Interviewer: Which surface does this nanobody cover on its target, a rhodanese domain-containing protein from Flavobacteriaceae?

The target sequence: MKPIYLGVFLVLLMSCSTFYQDHVTLLEAPEFQKQISESDALQLIDVRTLKEFKEGAITGAVNMNLNDDDFQKQLATLDKEKPVYVYCRTGIRSKDATIIMAENGFEEIYELSGGYRSYKKD

The starting nanobody: DVQLVESGGGVVQPGGSLRLSCVASGYTVSSYIHGWYRQAPGKEREKVAHILRDGNANYADSAKGRFTISRDESKNTVYLQMNSLRPEDTAAYYCRALDVYKLNEYWGQGTLVTVSS

Backbone model:
């Protein structure tokens, strides 16, 4: 029995990944679409550039470009106690955005797997 | 193994400047999110700045306009340039790296910054 290895491994897992996993859920496009269509006070955030947003976006999305200097200021307009749905083009930028949202006190974050490209295919 | 080693702290007068360095090993610096945090005696650790994988940076209000986070991929290093330093900037400064897929975070040992006349 090797309790030292188990103890070290458990400490690392509990201190880092558990927090983010409790607050962020990755959804495939069909489930993402279902949930946003059922939301009464939808918080759907497109973290792509304004150019990308104007070329096509999910209905109901608000553009909050992750690369804008005031991205964190824009997050303050959202209700942190309600679900937020976030996407980008392919999922890379939205993953970083979910981490920032969780650190800013958002409790329920849904990320679109594969981004807008995955959503548009359907 | 991932390691972060901070350096560049010291004693400086108000209005002075320091550049902190965080040398990363075990990964490519652009593949993780990085931040600089600080902790003054008797206070909670607070974020000063972060830099995302695409290079986008953001700052706490107390640092905005005075501090700049950056990275140099050729040296695998993250920097914090601190200008117009004030006594309230006195703290231990820590570099943080986050693996966004495994959700593992890593911290350096810290470097002390003292701003006093």
């Amino acid at each position: 029995m090797k309790p030292i290895y188990l103890g070290v491994f458990l400490v690392l897992l509990m201190s880092c990944s558990t927090f983010y996993q409790d607050h962020v859920t990755l959804l495939e496009a069909p489930e993402f679409q279902k949930q946003i269509s059922e939301s009464d006070a939808l918080q759907l955030i497109d973290v792509r550039t304004l150019k990308e947003f104007k070329e096509g976006a999910i209905t109901g999305a608000v553009n909050m470009n992750l690369n804008d200097d005031d991205f964190q200021k824009q997050l303050a307009t959202l209700d942190k106690e309600k679900p937020v749905y976030v996407y980008c083009r392919t999922g890379i930028r939205s993953k970083d955005a979910t981490i920032i949202m969780a650190e800013n006190g958002f409790e329920e974050i849904y990320e679109l797997s594969g981004g807008y490209r995955s959503y548009k295919k359907d | 193994d991932v390691q972060l080693v901070e350096s560049g702290g010291g004693v400086v007068q108000p209005g002075g400047s320091l550049r902190l360095s965080c040398v990363a090993s075990g990964y490519t610096v652009s593949s993780y999110i990085h931040g600089w945090y600080r902790q003054a005696p008797g206070k909670e650790r607070e974020k000063v700045a972060h830099i995302l994988r695409d290079g986008n940076a953001n700052y706490a209000d107390s640092a905005k306009g005075r501090f700049t986070i950056s990275r140099d991929e050729s040296k695998n290093t993250v920097y914090l340039q601190m200008n117009s330093l004030r006594p309230e900037d006195t703290a231990a400064y820590y570099c943080r790296a986050l693996d966004v897929y495994k959700l593992n975070e890593y911290w350096g040992q810290g470097t002390l910054v003292t701003v006093s006349s």

Designer: It covers a helical patch, where target Ile99 and Ile100 lie among charged Lys95, Asp96 and Glu103, and loops around target Tyr20 and Asn67. Numbering is sequential along each chain, not by an antibody scheme. All structures and binding outcomes here are computed, not measured.

Interviewer: What happens with alanine in place of Val100, in the binder's CDR3?

Designer: Predicted affinity falls sharply. Valine rests against target Lys95 and Ile99, whereas the mutant has no reliable placement. Trimming the side chain probably removes useful nonpolar contact.

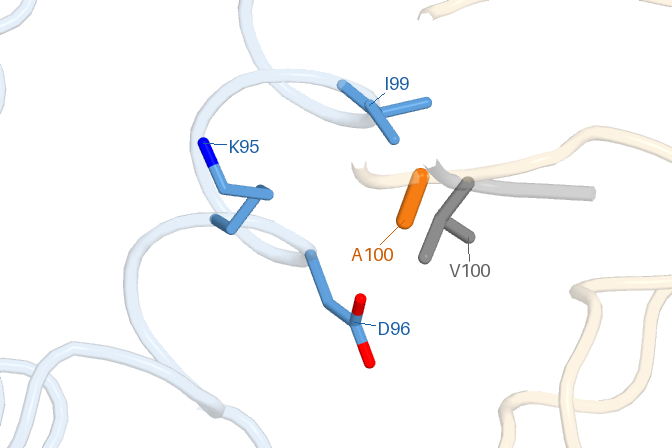
Alanine (orange) in place of Val100 (gray), with target Lys95, Asp96 and Ile99 in blue. Only one of the repeated predictions is pictured each time, with dashes for its possible hydrogen bonds; the discussion ignores those that don't recur across predictions.

Interviewer: And isoleucine in place of Leu103, also in CDR3?

Designer: Predicted binding is greatly reduced. Leucine lies against target Ser17 and Tyr20. The mutant's binding position is uncertain, so contacts cannot explain why such a conservative substitution costs so much.

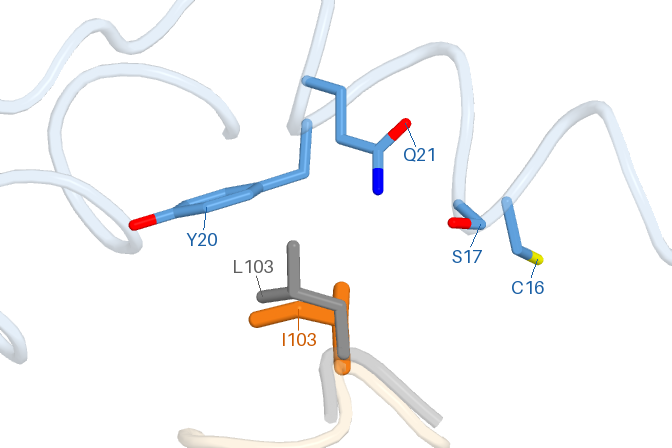
Isoleucine in place of Leu103, with target Cys16, Ser17, Tyr20 and Gln21.

Interviewer: What about asparagine in place of Leu52, in CDR2?

Designer: That is computed to be very unfavorable. Leucine meets target Leu66 and Ile100, and with asparagine no dependable complex emerges. A polar amide likely suits those hydrophobic neighbors poorly.

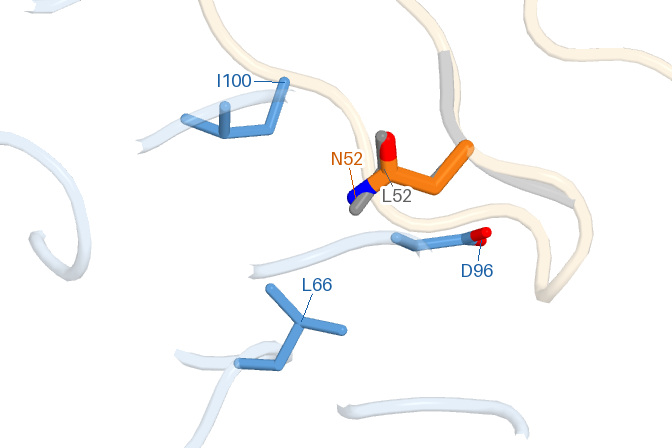
Asparagine in place of Leu52, overlaid on the earlier pose, with target Leu66, Asp96 and Ile100.

Interviewer: Glycine in place of Asn56, in CDR2?

Designer: Predicted affinity rises, and this mutant becomes the running best. The binder's asparagine leans on target Asn67 and hydrogen-bonds to its backbone, while glycine only grazes it. Lost contacts don't explain a gain; perhaps glycine relieves crowding or lets the loop turn more easily.

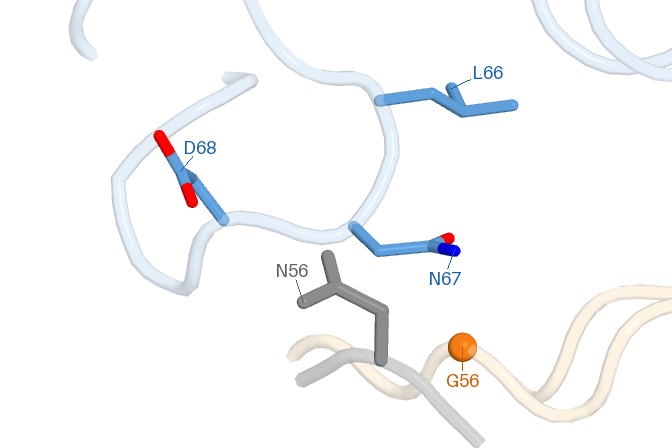
Glycine in place of Asn56, with target Leu66, Asn67 and Asp68.

Interviewer: With Gly56 carried forward, how does alanine in place of Val100 fare?

Designer: The modelled interaction gets weaker. Alanine only skims target Lys95, Asp96 and Ile99, apparently too short to reproduce valine's packing.

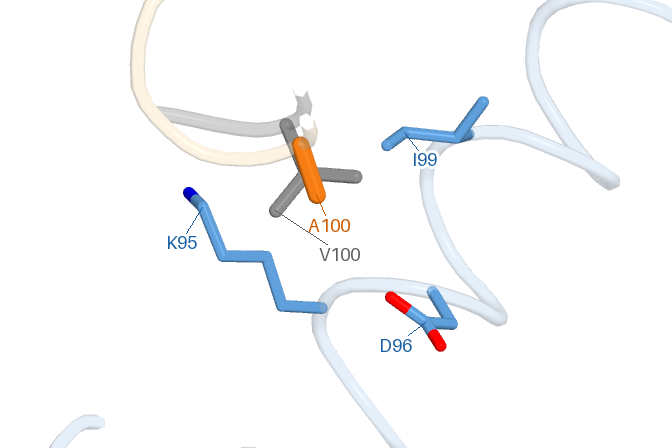
Alanine in place of Val100, with target Lys95, Asp96 and Ile99.

Interviewer: And arginine in place of Gly56?

Designer: It is far inferior to the running best by the score. Glycine's light touch on target Asn67 gives way to an uncertain binding position. The loop may not accommodate a long, charged side chain.

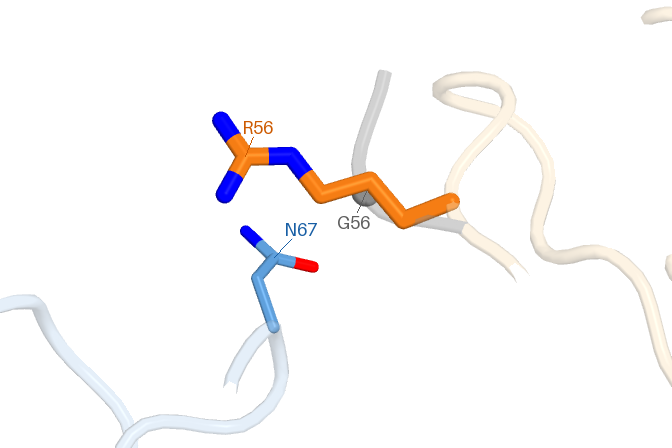
Arginine in place of Gly56, with target Asn67.

Interviewer: What does arginine in place of Glu105 do in CDR3?

Designer: Predicted binding is reduced. Glutamate brushes target Ser15 and Cys16, while arginine just reaches target Glu103, without a salt bridge. Binder Leu103 also loses its packing against target Ser17, which may contribute.

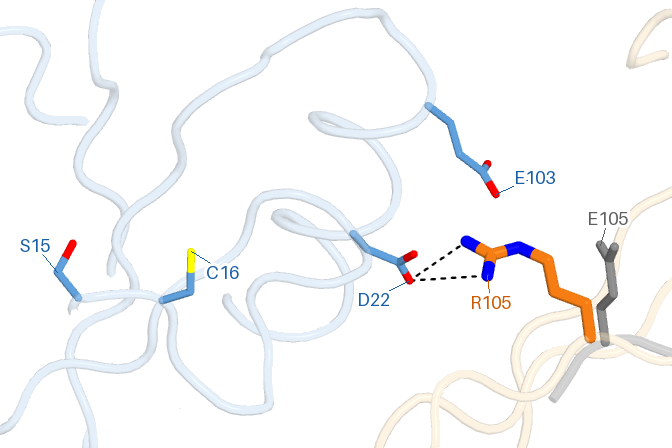
Arginine in place of Glu105, with target Ser15, Cys16, Asp22 and Glu103.

Interviewer: How about isoleucine in place of Val100?

Designer: Predicted affinity falls steeply. Valine's fit against target Lys95 and Ile99 is replaced by no trustworthy arrangement. Isoleucine is also branched and nonpolar, so the trouble may be its extra carbon.

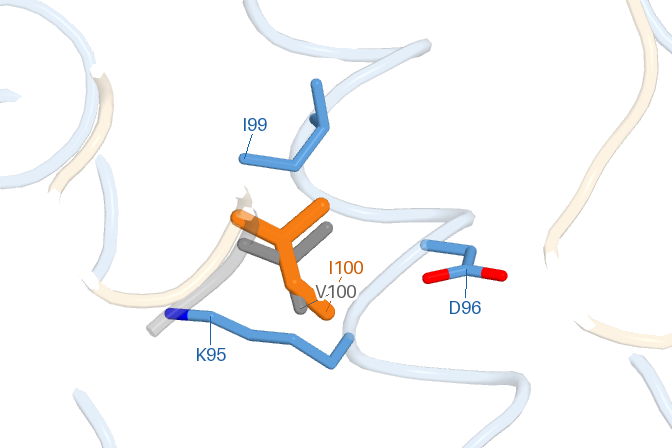
Isoleucine in place of Val100, with target Lys95, Asp96 and Ile99.

Interviewer: And tryptophan in place of Val100?

Designer: The modelled interaction gets much weaker, and the nanobody cannot be placed with confidence. With smaller and larger residues both losing, the spot beside target Lys95 and Ile99 seems sized for valine.

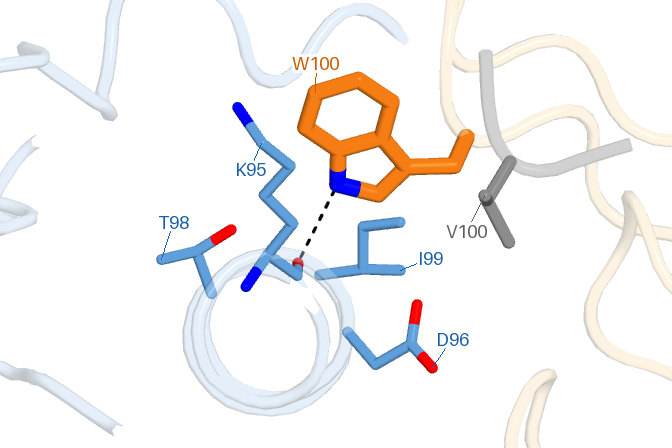
Tryptophan in place of Val100, with target Lys95, Asp96, Thr98 and Ile99.

Interviewer: In CDR1, what about asparagine in place of His34?

Designer: Predicted binding is essentially unchanged, and His34 stays. Neither residue keeps a steady contact with the target, which probably explains the indifference.

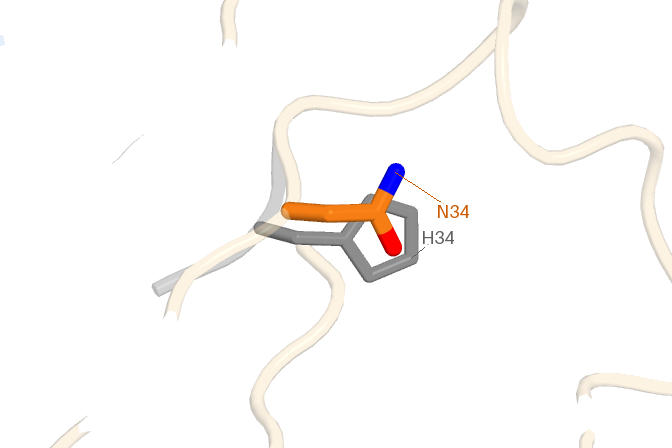
Asparagine in place of His34, with no target residue close enough to draw.

Interviewer: What does isoleucine in place of Leu103 do with Gly56 present?

Designer: It is about level by the score, so leucine stays. Both residues lie against target Ser17 and Tyr20 and share a backbone-to-backbone hydrogen bond with that serine; isoleucine also meets target Cys16. Its heavy cost in the starting design suggests that the surrounding sequence matters.

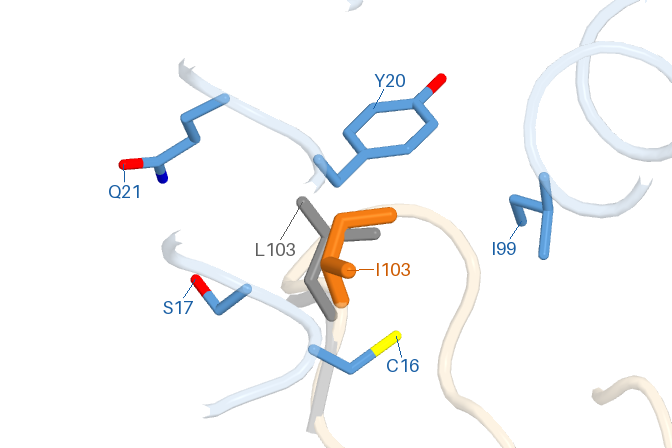
Isoleucine in place of Leu103, with target Cys16, Ser17, Tyr20, Gln21 and Ile99.

Interviewer: Tyrosine in place of Arg53, in CDR2?

Designer: That is computed to be strongly unfavorable. Arginine forms a salt bridge with target Asp96, packs against it and hydrogen-bonds to it through the binder's backbone. It also hydrogen-bonds to the backbone of target Ile92. The mutant has no dependable placement, plausibly because neutral tyrosine cannot replace the charge pairing.

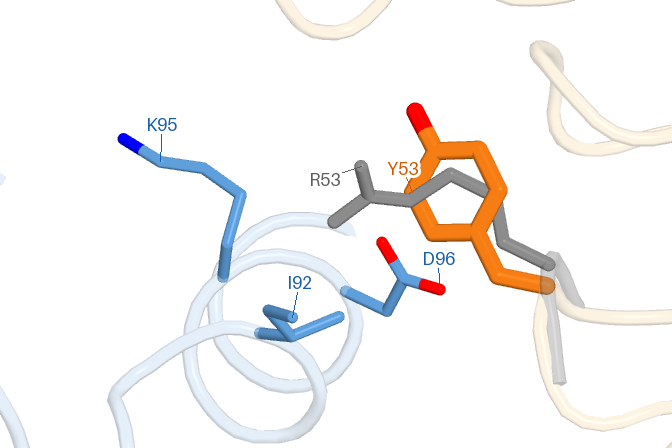
Tyrosine in place of Arg53, overlaid on the earlier pose, with target Ile92, Lys95 and Asp96.

Interviewer: What about proline in place of Leu52?

Designer: Predicted binding is much reduced, and the complex becomes uncertain. Proline may distort the backbone and fall short of target Leu66 and Ile100, which leucine reaches.

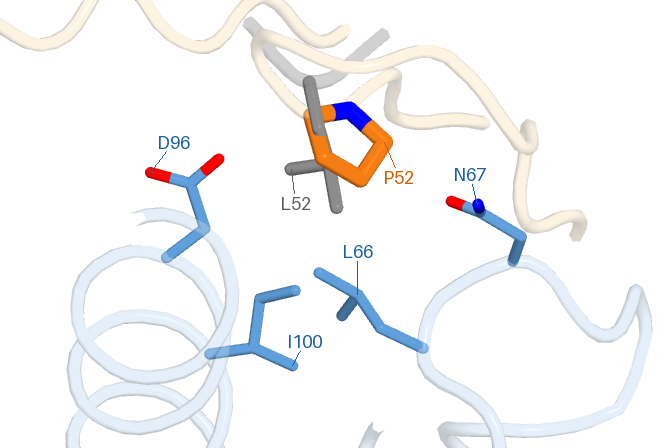
Proline in place of Leu52, with target Leu66, Asn67, Asp96 and Ile100.

Interviewer: And phenylalanine in place of Leu52?

Designer: Predicted affinity rises substantially, making this the running best. The ring keeps leucine's contacts with target Leu66 and Ile100 and adds target Asp96, probably filling this largely hydrophobic patch more completely.

The nanobody also shifts. Its Arg53 now lies against target Ile92, its Asp54 meets target Arg93, and its Asn58 hydrogen-bonds to the backbone of target Leu66. Binder Lys47 loses its salt bridge with target Glu103, and binder Leu103 its packing against target Ser17. The gain may reflect this whole rearrangement.

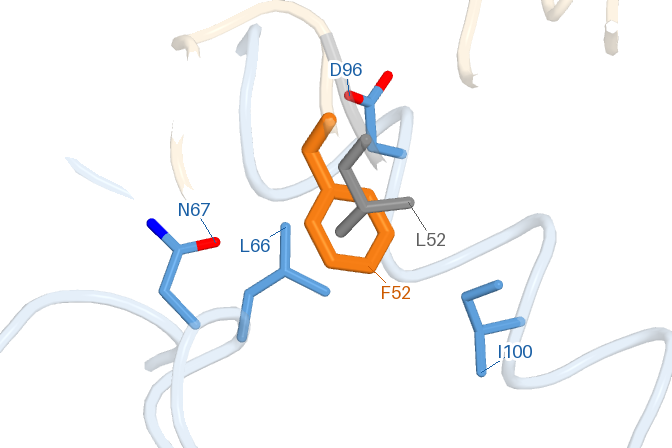
Phenylalanine in place of Leu52, with target Leu66, Asn67, Asp96 and Ile100.

Interviewer: From the design with Phe52 and Gly56, what does serine in place of Phe52 do?

Designer: The modelled interaction gets far weaker. No reliable arrangement replaces the ring's contacts with target Leu66, Asp96 and Ile100. Serine is presumably too small and polar to cover them.

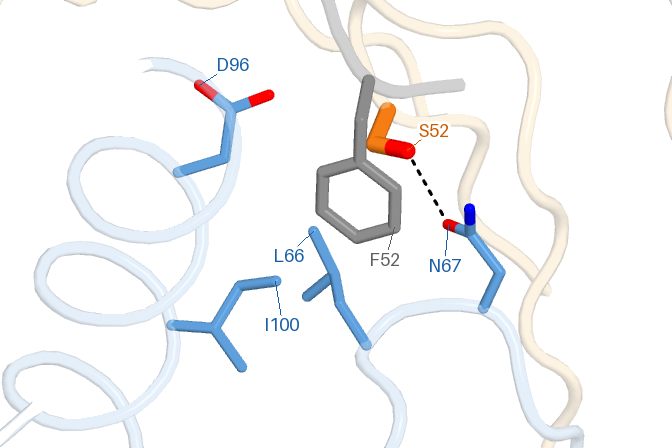
Serine in place of Phe52, with target Leu66, Asn67, Asp96 and Ile100.

Interviewer: Alanine in place of Gly56?

Designer: Predicted affinity falls a long way. Glycine hardly touches target Asn67, yet adding a methyl group leaves the binding position in doubt. That hints at tight space or a backbone shape that favors glycine.

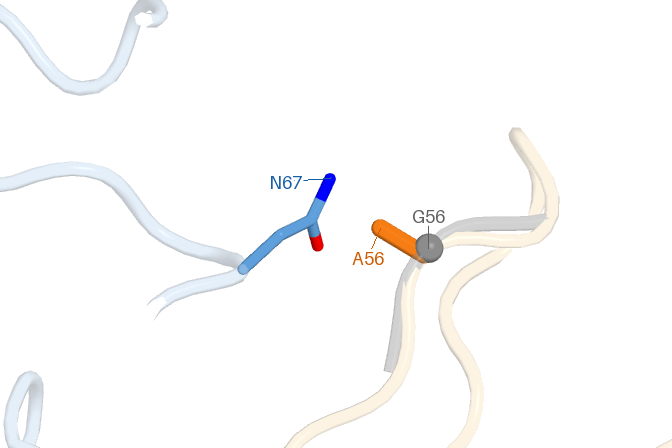
Alanine in place of Gly56, overlaid on the earlier pose, with target Asn67.

Interviewer: And methionine in place of Asn104, in CDR3?

Designer: Predicted binding is about the same, so Asn104 stays. Asparagine grazes target Tyr20, and methionine grazes target Ser17 and Phe19. Neither appears to contribute much.

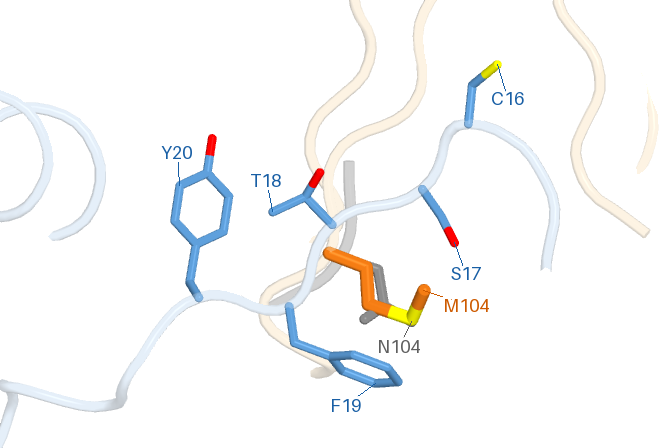
Methionine in place of Asn104, with target Cys16, Ser17, Thr18, Phe19 and Tyr20.

Interviewer: Which design is best overall?

Designer: The one with phenylalanine in place of Leu52 and glycine in place of Asn56. It is far superior to the start by the score, and its interface is confidently predicted.

Its sequence: DVQLVESGGGVVQPGGSLRLSCVASGYTVSSYIHGWYRQAPGKEREKVAHIFRDGGANYADSAKGRFTISRDESKNTVYLQMNSLRPEDTAAYYCRALDVYKLNEYWGQGTLVTVSS

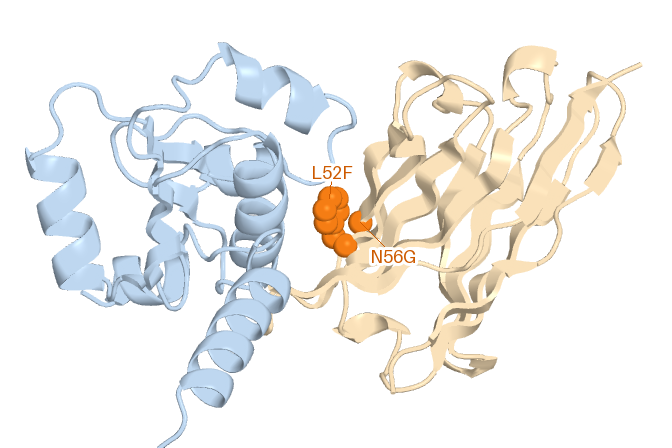
The final complex, target pale blue and binder pale orange, with the substituted Phe52 and Gly56 as orange spheres.

Interviewer: What does this target want from a binder?

Designer: In CDR2, the predictions favor a large hydrophobic residue at 52, best of those tried phenylalanine, over target Leu66 and Ile100. They also favor arginine at 53 facing target Asp96, and glycine at 56. In CDR3, they favor valine at 100 against target Lys95 and Ile99, and leucine at 103 beside target Tyr20.

The final model also pairs binder Asp61, Lys64 and Arg96 with target Lys73, Asp69 and Glu103, respectively, though no substitution tests those salt bridges.

On the binder, the predictions disfavor polar residues or proline at 52, tyrosine at 53, the side chains tried at 56, resizing Val100, and reversing Glu105's charge. The substitutions at 34 and 104, which make little or no target contact, leave predicted binding about where it is.